# Side-chain swaps in a minibinder against a Rufibacter STAS/SEC14 domain-containing protein

The target was a STAS/SEC14 domain-containing protein from Rufibacter.

Target sequence: MRLEAKNSFDRTFYVVEHNQGLGVIDTLWYGYASQQDLKNACGLGLEVLEKSTCAYKLNDNSQLSGPWSDAVGWLEKEWLPRAMQAGLRYLAHVANRHSYGEVAGEVLRISQIGEQLEYCMFYSREEALAWLKSCQERDRKTALSYSAK

Starting binder sequence: MKLSKKERKRIRKALIKLAIKIQRKFDKSQAELYQLKADGEDPAVVDAALRQLDKAQRRSAKFFVKQLRRYS

The predicted pose of the binder on its target:
Amino acid sequence: MRLEAKNSFDRTFYVVEHNQGLGVIDTLWYGYASQQDLKNACGLGLEVLEKSTCAYKLNDNSQLSGPWSDAVGWLEKEWLPRAMQAGLRYLAHVANRHSYGEVAGEVLRISQIGEQLEYCMFYSREEALAWLKSCQERDRKTALSYSAK
Amino acid sequence: MKLSKKERKRIRKALIKLAIKIQRKFDKSQAELYQLKADGEDPAVVDAALRQLDKAQRRSAKFFVKQLRRYS
Repeated sequence: MRLEAKNSFDRTFYVVEHNQGLGVIDTLWYGYASQQDLKNACGLGLEVLEKSTCAYKLNDNSQLSGPWSDAVGWLEKEWLPRAMQAGLRYLAHVANRHSYGEVAGEVLRISQIGEQLEYCMFYSREEALAWLKSCQERDRKTALSYSAK
Repeated sequence: MKLSKKERKRIRKALIKLAIKIQRKFDKSQAELYQLKADGEDPAVVDAALRQLDKAQRRSAKFFVKQLRRYS
């Protein structure tokens, strides 16, 4: 399942996909997005999470122009309960250094999102995917342990 | 000197409130510049203003990341 969102200037700024080969929900943000654009895009992301019930999400914010840390309160109150109900457990955030995306990443870490999800921030997709793969491996080993009982 | 967990949490909350307030001002200015470009203003002039705004945003973001980590 792959969805795109366009901003108020009719430019694609968000892509979300259930990448079954990697076993993750892959989201990429790029270009400019307003606060309303961000909320609308997060709604599409919830649709993909709810249909996939995937526990592992990559949020690549390294190419996004514009501040988004103001949305963290909304993410805590509106987005997070639905994401957790859909089965989300691990969130990898890829940030651009010295950006408000990095500020938002720190705010997420110390918020309910960082408390309720296993959350890590990275500066490359490679590092984030490696971490998500390690989380998948850990869960696979735990599941096999419980099955063997 | 040495701060209690309560004092650190209070400072973090204040830093987050200030960062959001400043971010809203940056977001507003950026949106206005994008609207000017969409309205047909000279792209070279608008892009130059966007680059200056970006520099200011980066300096501000660097400060807040450092402080949020310090008071984590």

All structures and outcomes below were predicted by computation, and none was measured in an experiment.

Round 1. The binder received Phe26→Ser in its first helix and Gln57→Pro in its second, replacing residues that lay against target Tyr100. The call for the pair was that predicted binding was flat, so the starting design remained the running best. Ser26 made no lasting contact while Pro57 still met Tyr100, suggesting that neither original side chain was essential.

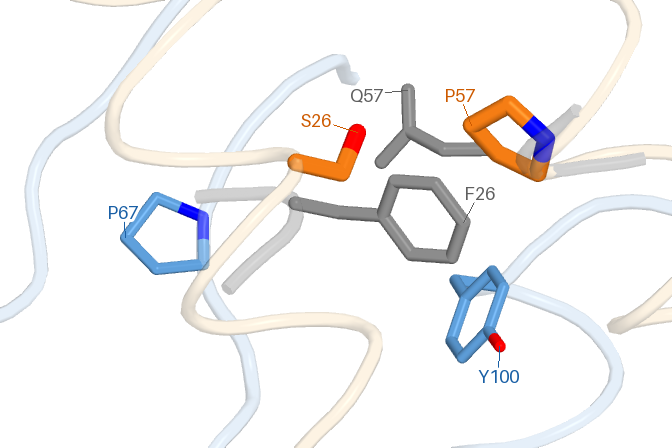
Binder swaps Gln57→Pro and Phe26→Ser near target Pro67 and Tyr100, with old side chains gray, new ones orange and target residues blue. Only one of the repeated predictions is pictured each time, with dashes for its possible hydrogen bonds; some don't hold up in repeat predictions, and the text doesn't count them.

Round 2. Arg58→Asn and Arg69→Tyr altered the second helix. Arg58 had hydrogen-bonded to the backbone of target Arg97, while Arg69 had formed salt bridges with target Glu102 and Glu106 and a hydrogen bond to Tyr123. In the prediction, the mutant looked like a step backward. Asn58 only grazed the target and Tyr69 found no steady partner, so lost charge pairing was a plausible, though not isolated, cause.

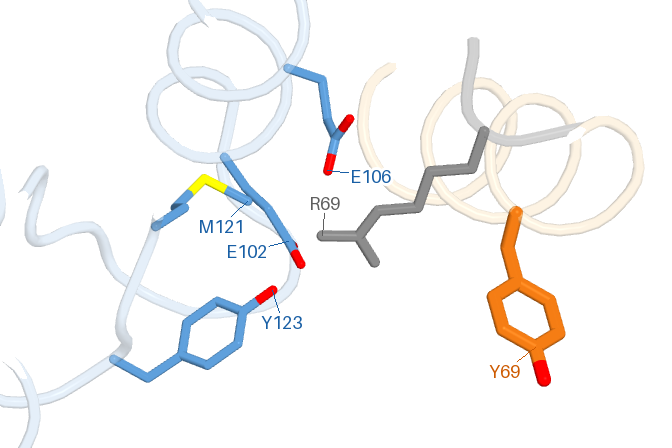
Arg69→Tyr beside target Glu102, Glu106 and Tyr123.

Round 3. Ile20→Val, Ser60→Thr and Lys62→Glu replaced residues that had, respectively, brushed target Ser69 and Asp70, hydrogen-bonded to Tyr100 and leaned on His98. As a result of these swaps, predicted affinity decreased. Val20 met Ser69 and Glu62 stayed on His98, but Thr60 lost Tyr100, perhaps because its branched side chain fitted poorly. Any of the swaps could have contributed.

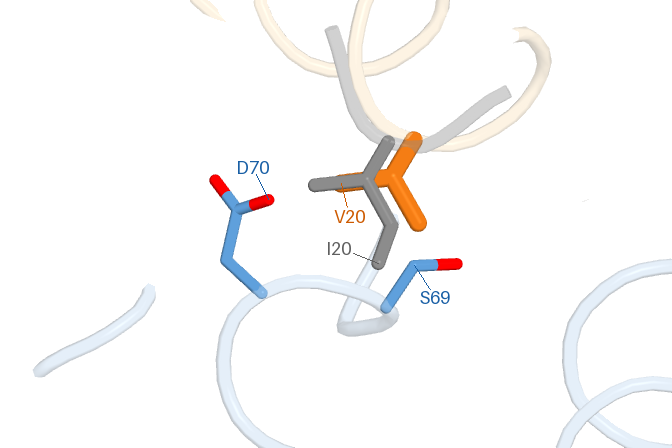
Ile20→Val beside target Ser69 and Asp70.

Round 4. Ala61→Leu enlarged a second-helix residue seated against target Ser99 and Tyr100. The call here was that predicted binding was down. Leu61 also reached target His98 and Val103, but binder Arg24 lost its salt bridge with target Asp70. The extra bulk may have disturbed the seating of the other helix.

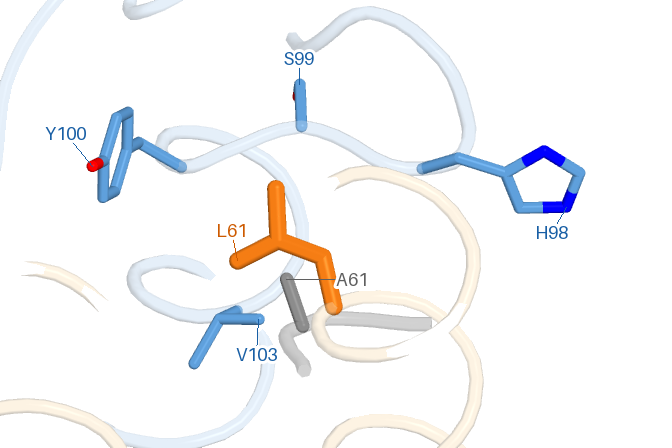
Ala61→Leu among target His98, Ser99, Tyr100 and Val103.

Round 5. Gln23→Glu came with Ser29→Glu and Ala56→Lys. Only Gln23, in the first helix, had steadily touched the target, at Pro67, Trp68, Ser69 and Tyr100. The modelled mutant looked like an improvement and became the running best. Glu23 left Trp68 but hydrogen-bonded to both the backbone and side chain of target Ser69, while Glu29 and Lys56 stayed clear. Carboxylates accept hydrogen bonds well, making Glu23 the likeliest contributor, although it was never tested alone.

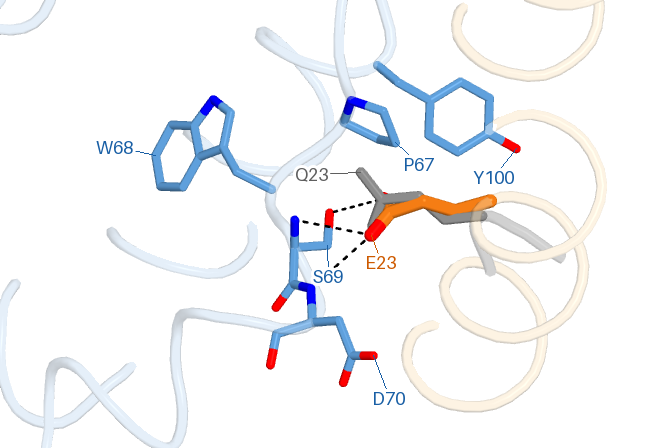
Gln23→Glu near target Pro67, Trp68, Ser69 and Tyr100.

Round 6. Ser72→Asp changed the binder's last residue, which had hydrogen-bonded to target Arg109. With this swap, predicted affinity held, and the serine was retained. Asp72 formed a salt bridge with Arg109, but binder Leu68 slipped off target Glu106, possibly offsetting the gain.

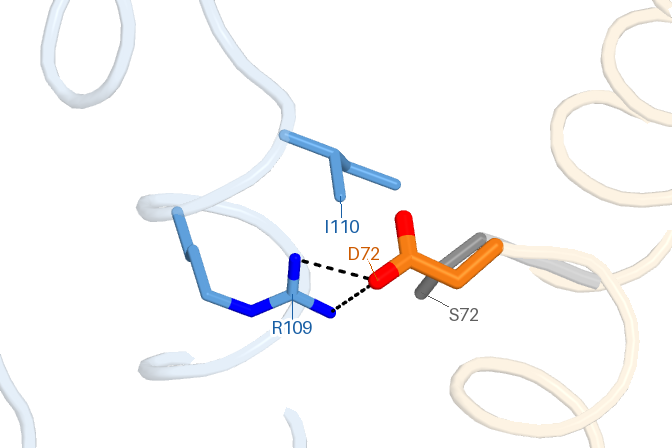
Ser72→Asp beside target Arg109 and Ile110.

Round 7. Ala19→Met, Tyr34→Leu and Arg69→Asn were combined. Ala19 had skimmed target Tyr100 and Val103, Tyr34 had rested on target Phe9 and Tyr32, and Arg69 had paired with target Glu102 and Glu106. The computed verdict was that binding was down. Met19 reached Val103 and Leu34 kept both aromatic partners, but Asn69 scarcely met Glu106. Lost salt bridges were again a plausible cause, though removing the tyrosine ring may also have mattered.

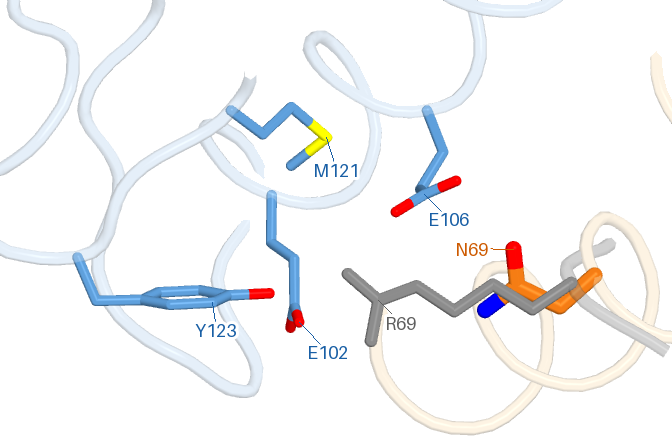
Arg69→Asn beside target Glu102, Glu106 and Tyr123.

Round 8. Arg8→Lys altered a first-helix position with no stable target contact. In the model, the mutant looked like a wash and was set aside. Lys8 likewise stayed off the target, and keeping the positive charge probably left little to change.

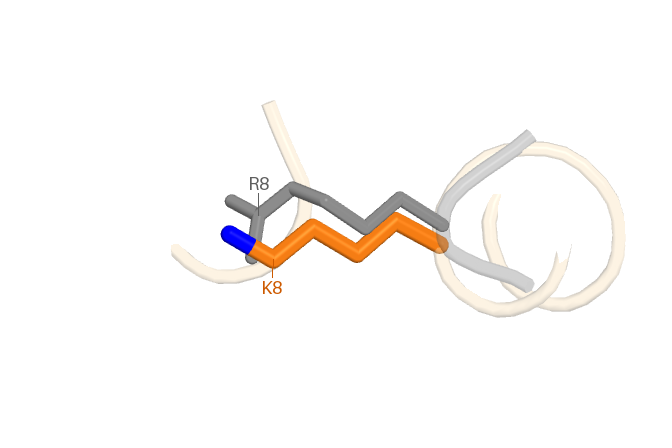
Arg8→Lys, with no target residue close enough to draw.

Round 9. Arg59→Lys replaced a residue without a steady target partner, and Ser72→Ala removed the hydroxyl bonded to target Arg109. After these swaps, expected affinity held, and neither was kept. Lys59 remained unengaged and Ala72 only brushed Arg109, implying that the serine's hydrogen bond contributed little.

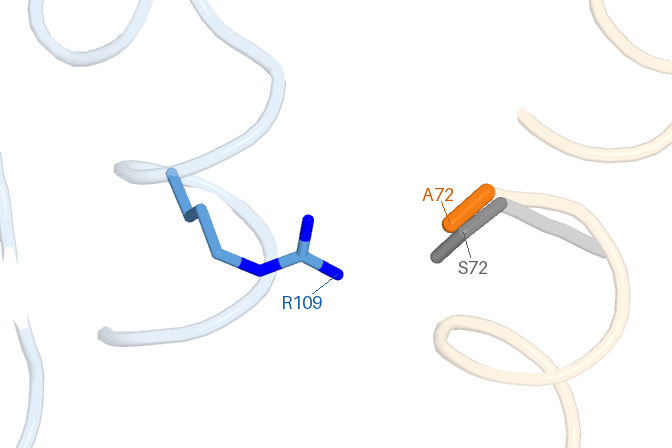
Ser72→Ala beside target Arg109.

Round 10. Lys25→Glu and Gln30→Leu changed the first helix, where Lys25 had no regular contact and Gln30 lay against target Tyr32 and Ser65. The call was that predicted binding was up, and both swaps entered the running best. Leu30 kept those neighbours, Glu25 stayed clear, and binder Tyr34 gained packing against Ser65. A nonpolar leucine may have suited the Tyr32 ring better, though the charge reversal could also have helped.

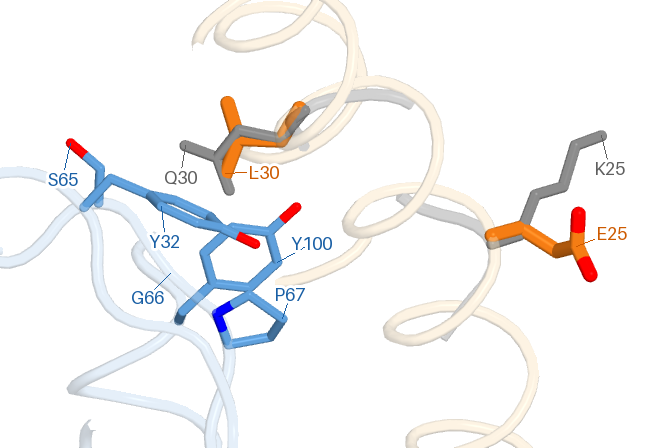
Gln30→Leu and Lys25→Glu, shown with target Tyr32, Ser65 and Tyr100.

Round 11. Ile20→Arg replaced a residue now packed against target Ser69 and Asp70, and Arg58→Val one that engaged target Arg97 and His98. The predicted mutant looked like a step backward. Both new side chains made only glancing contact, and binder Tyr34 lost its hold on target Ser65. Looser packing probably outweighed any attraction between Arg20 and Asp70, which formed no salt bridge.

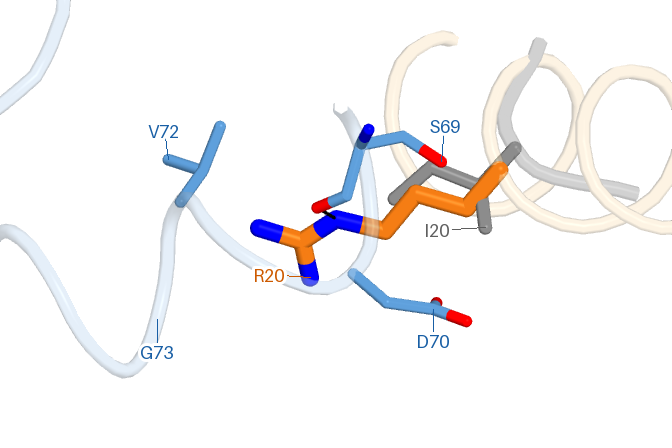
Ile20→Arg near target Ser69, Asp70, Val72 and Gly73.

Round 12. Phe26→Leu and Arg58→Ser changed residues touching target Tyr100 and target Arg97 and His98, respectively. Following these swaps, modelled affinity held, and the running best stood. Leu26 lay against target Pro67 and Tyr100, while Ser58 hydrogen-bonded to the His98 backbone. The smaller residues apparently offered adequate substitute contacts.

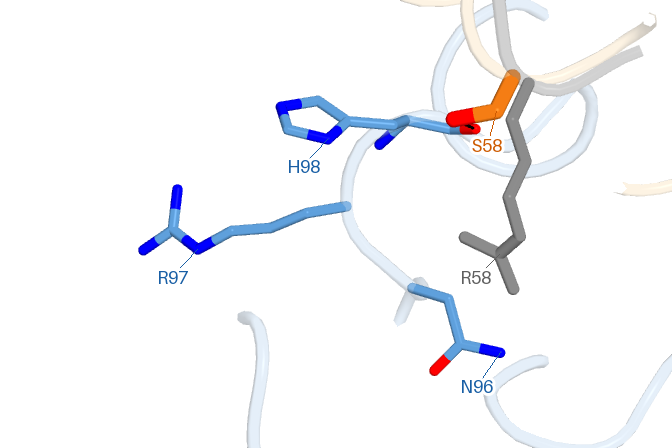
Arg58→Ser beside target Asn96, Arg97 and His98.

Round 13. Tyr34→Thr removed a first-helix side chain that rested on target Phe9 and Tyr32 and hydrogen-bonded to Ser65. The verdict was that predicted binding was sharply down. Thr34 retained only Phe9, and binder Asp27 lost its contacts with target Tyr32 and Pro67. Threonine was probably too short to span the aromatic patch.

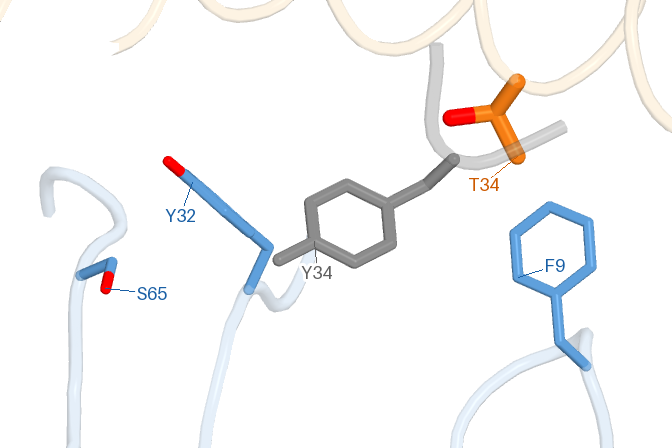
Tyr34→Thr beside target Phe9, Tyr32 and Ser65.

Round 14. Ser72→Asp again replaced the serine bonded to target Arg109, now in a binder carrying Glu25 and Leu30. The computed mutant looked like an improvement and became the running best. The salt bridge with Arg109 formed as in round 6, but no contact was lost elsewhere. That difference may explain the gain, suggesting that the swap's value depended on the surrounding design.

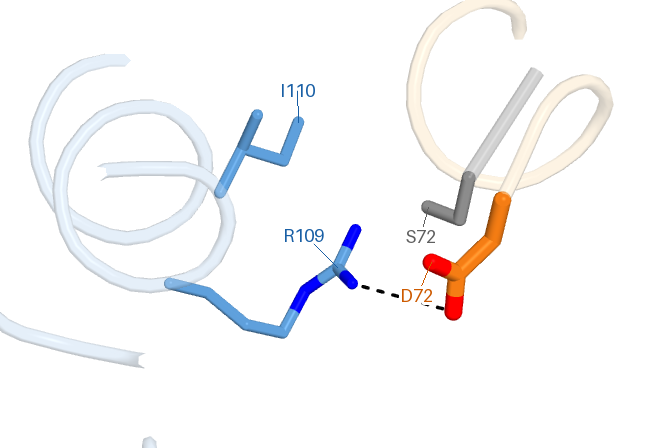
Ser72→Asp near target Arg109 and Ile110.

Round 15. Ile20→Phe, Tyr34→Arg and Gln57→Arg came together. Ile20 had touched target Ser69 and Asp70, Tyr34 target Phe9 and Tyr32, and Gln57 target Ser99 and Tyr100. As a result of the swaps, predicted affinity decreased steeply. The replacements kept only Ser69, Tyr32 and Tyr100, respectively, and binder Ala38 also left Phe9. Uncovering Phe9 was a likely cost, although the effects could not be separated.

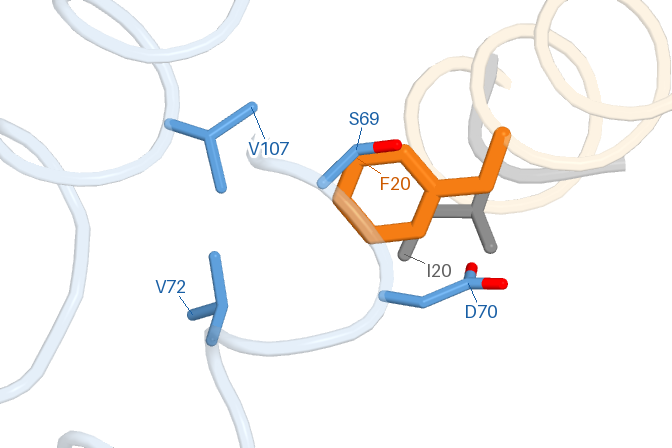
Ile20→Phe near target Ser69, Asp70, Val72 and Val107.

Round 16. Tyr34→Ala trimmed the side chain lying on target Phe9 and Tyr32 to a methyl group. The call was that modelled binding was far down. Ala34 touched only Phe9, the binder shifted position, and its Asp27 lost target Tyr32 and Pro67. As in round 13, the tyrosine appeared to support neighbouring contacts as well as its own.

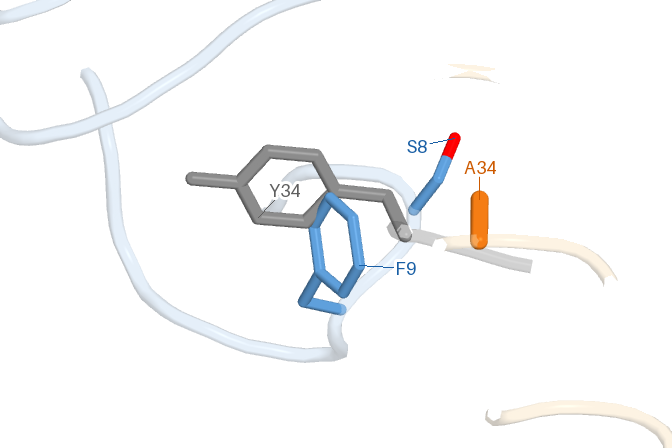
Tyr34→Ala near target Ser8 and Phe9, with the old binder overlaid on the new pose.

Round 17. Ile20→Glu and Gln57→Glu replaced the residues against target Ser69 and Asp70 and target Ser99 and Tyr100, respectively. In the prediction, the mutant looked like a large step backward. Glu20 kept only Ser69 and Glu57 only Tyr100. Repulsion between Glu20 and Asp70 was a reasonable explanation, though Glu57 may have shared the cost.

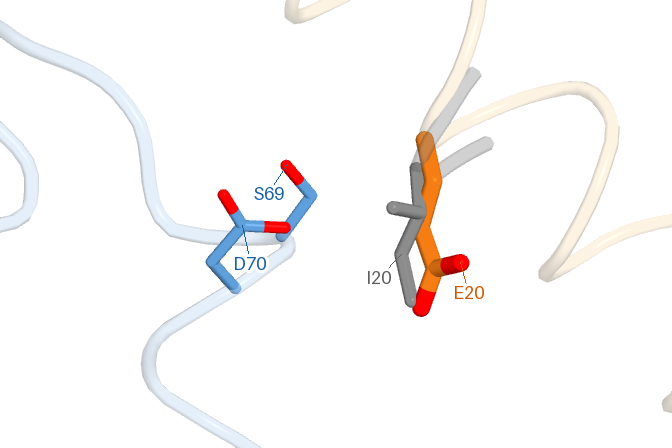
Ile20→Glu beside target Ser69 and Asp70.

The best design overall came from round 14 and carried Gln23→Glu, Lys25→Glu, Ser29→Glu, Gln30→Leu, Ala56→Lys and Ser72→Asp. It was predicted to bind far better than the starting design, with a confidently modelled interface.

Final binder sequence: MKLSKKERKRIRKALIKLAIKIEREFDKELAELYQLKADGEDPAVVDAALRQLDKKQRRSAKFFVKQLRRYD

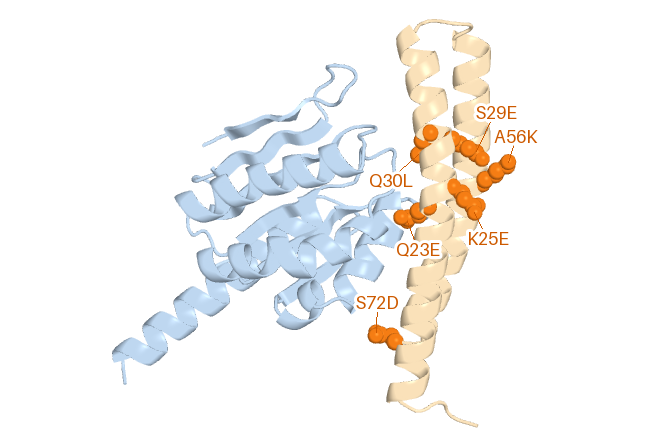
The final complex, with the target pale blue, the binder pale orange and side chains that differ from the start as orange spheres.

The predictions most clearly favored tyrosine at binder position 34, spanning target Phe9 and Tyr32. Along the same helix, they favored a nonpolar Leu30 against target Tyr32 and Tyr100, a hydrogen-bond acceptor such as Glu23 facing target Ser69, and Ile20 beside target Ser69 and Asp70, although these preferences came from combined swaps. Further along the binder, they favored a small Ala61, a positive Arg69 facing target Glu102 and Glu106 (also inferred from combined swaps) and, in the later design, a negative Asp72 facing target Arg109. Binder positions 8, 26, 57, 58 and 59 tolerated at least some change. The predictions argued against shortening binder Tyr34 or enlarging Ala61, and disfavored every combination that replaced Ile20 or Arg69.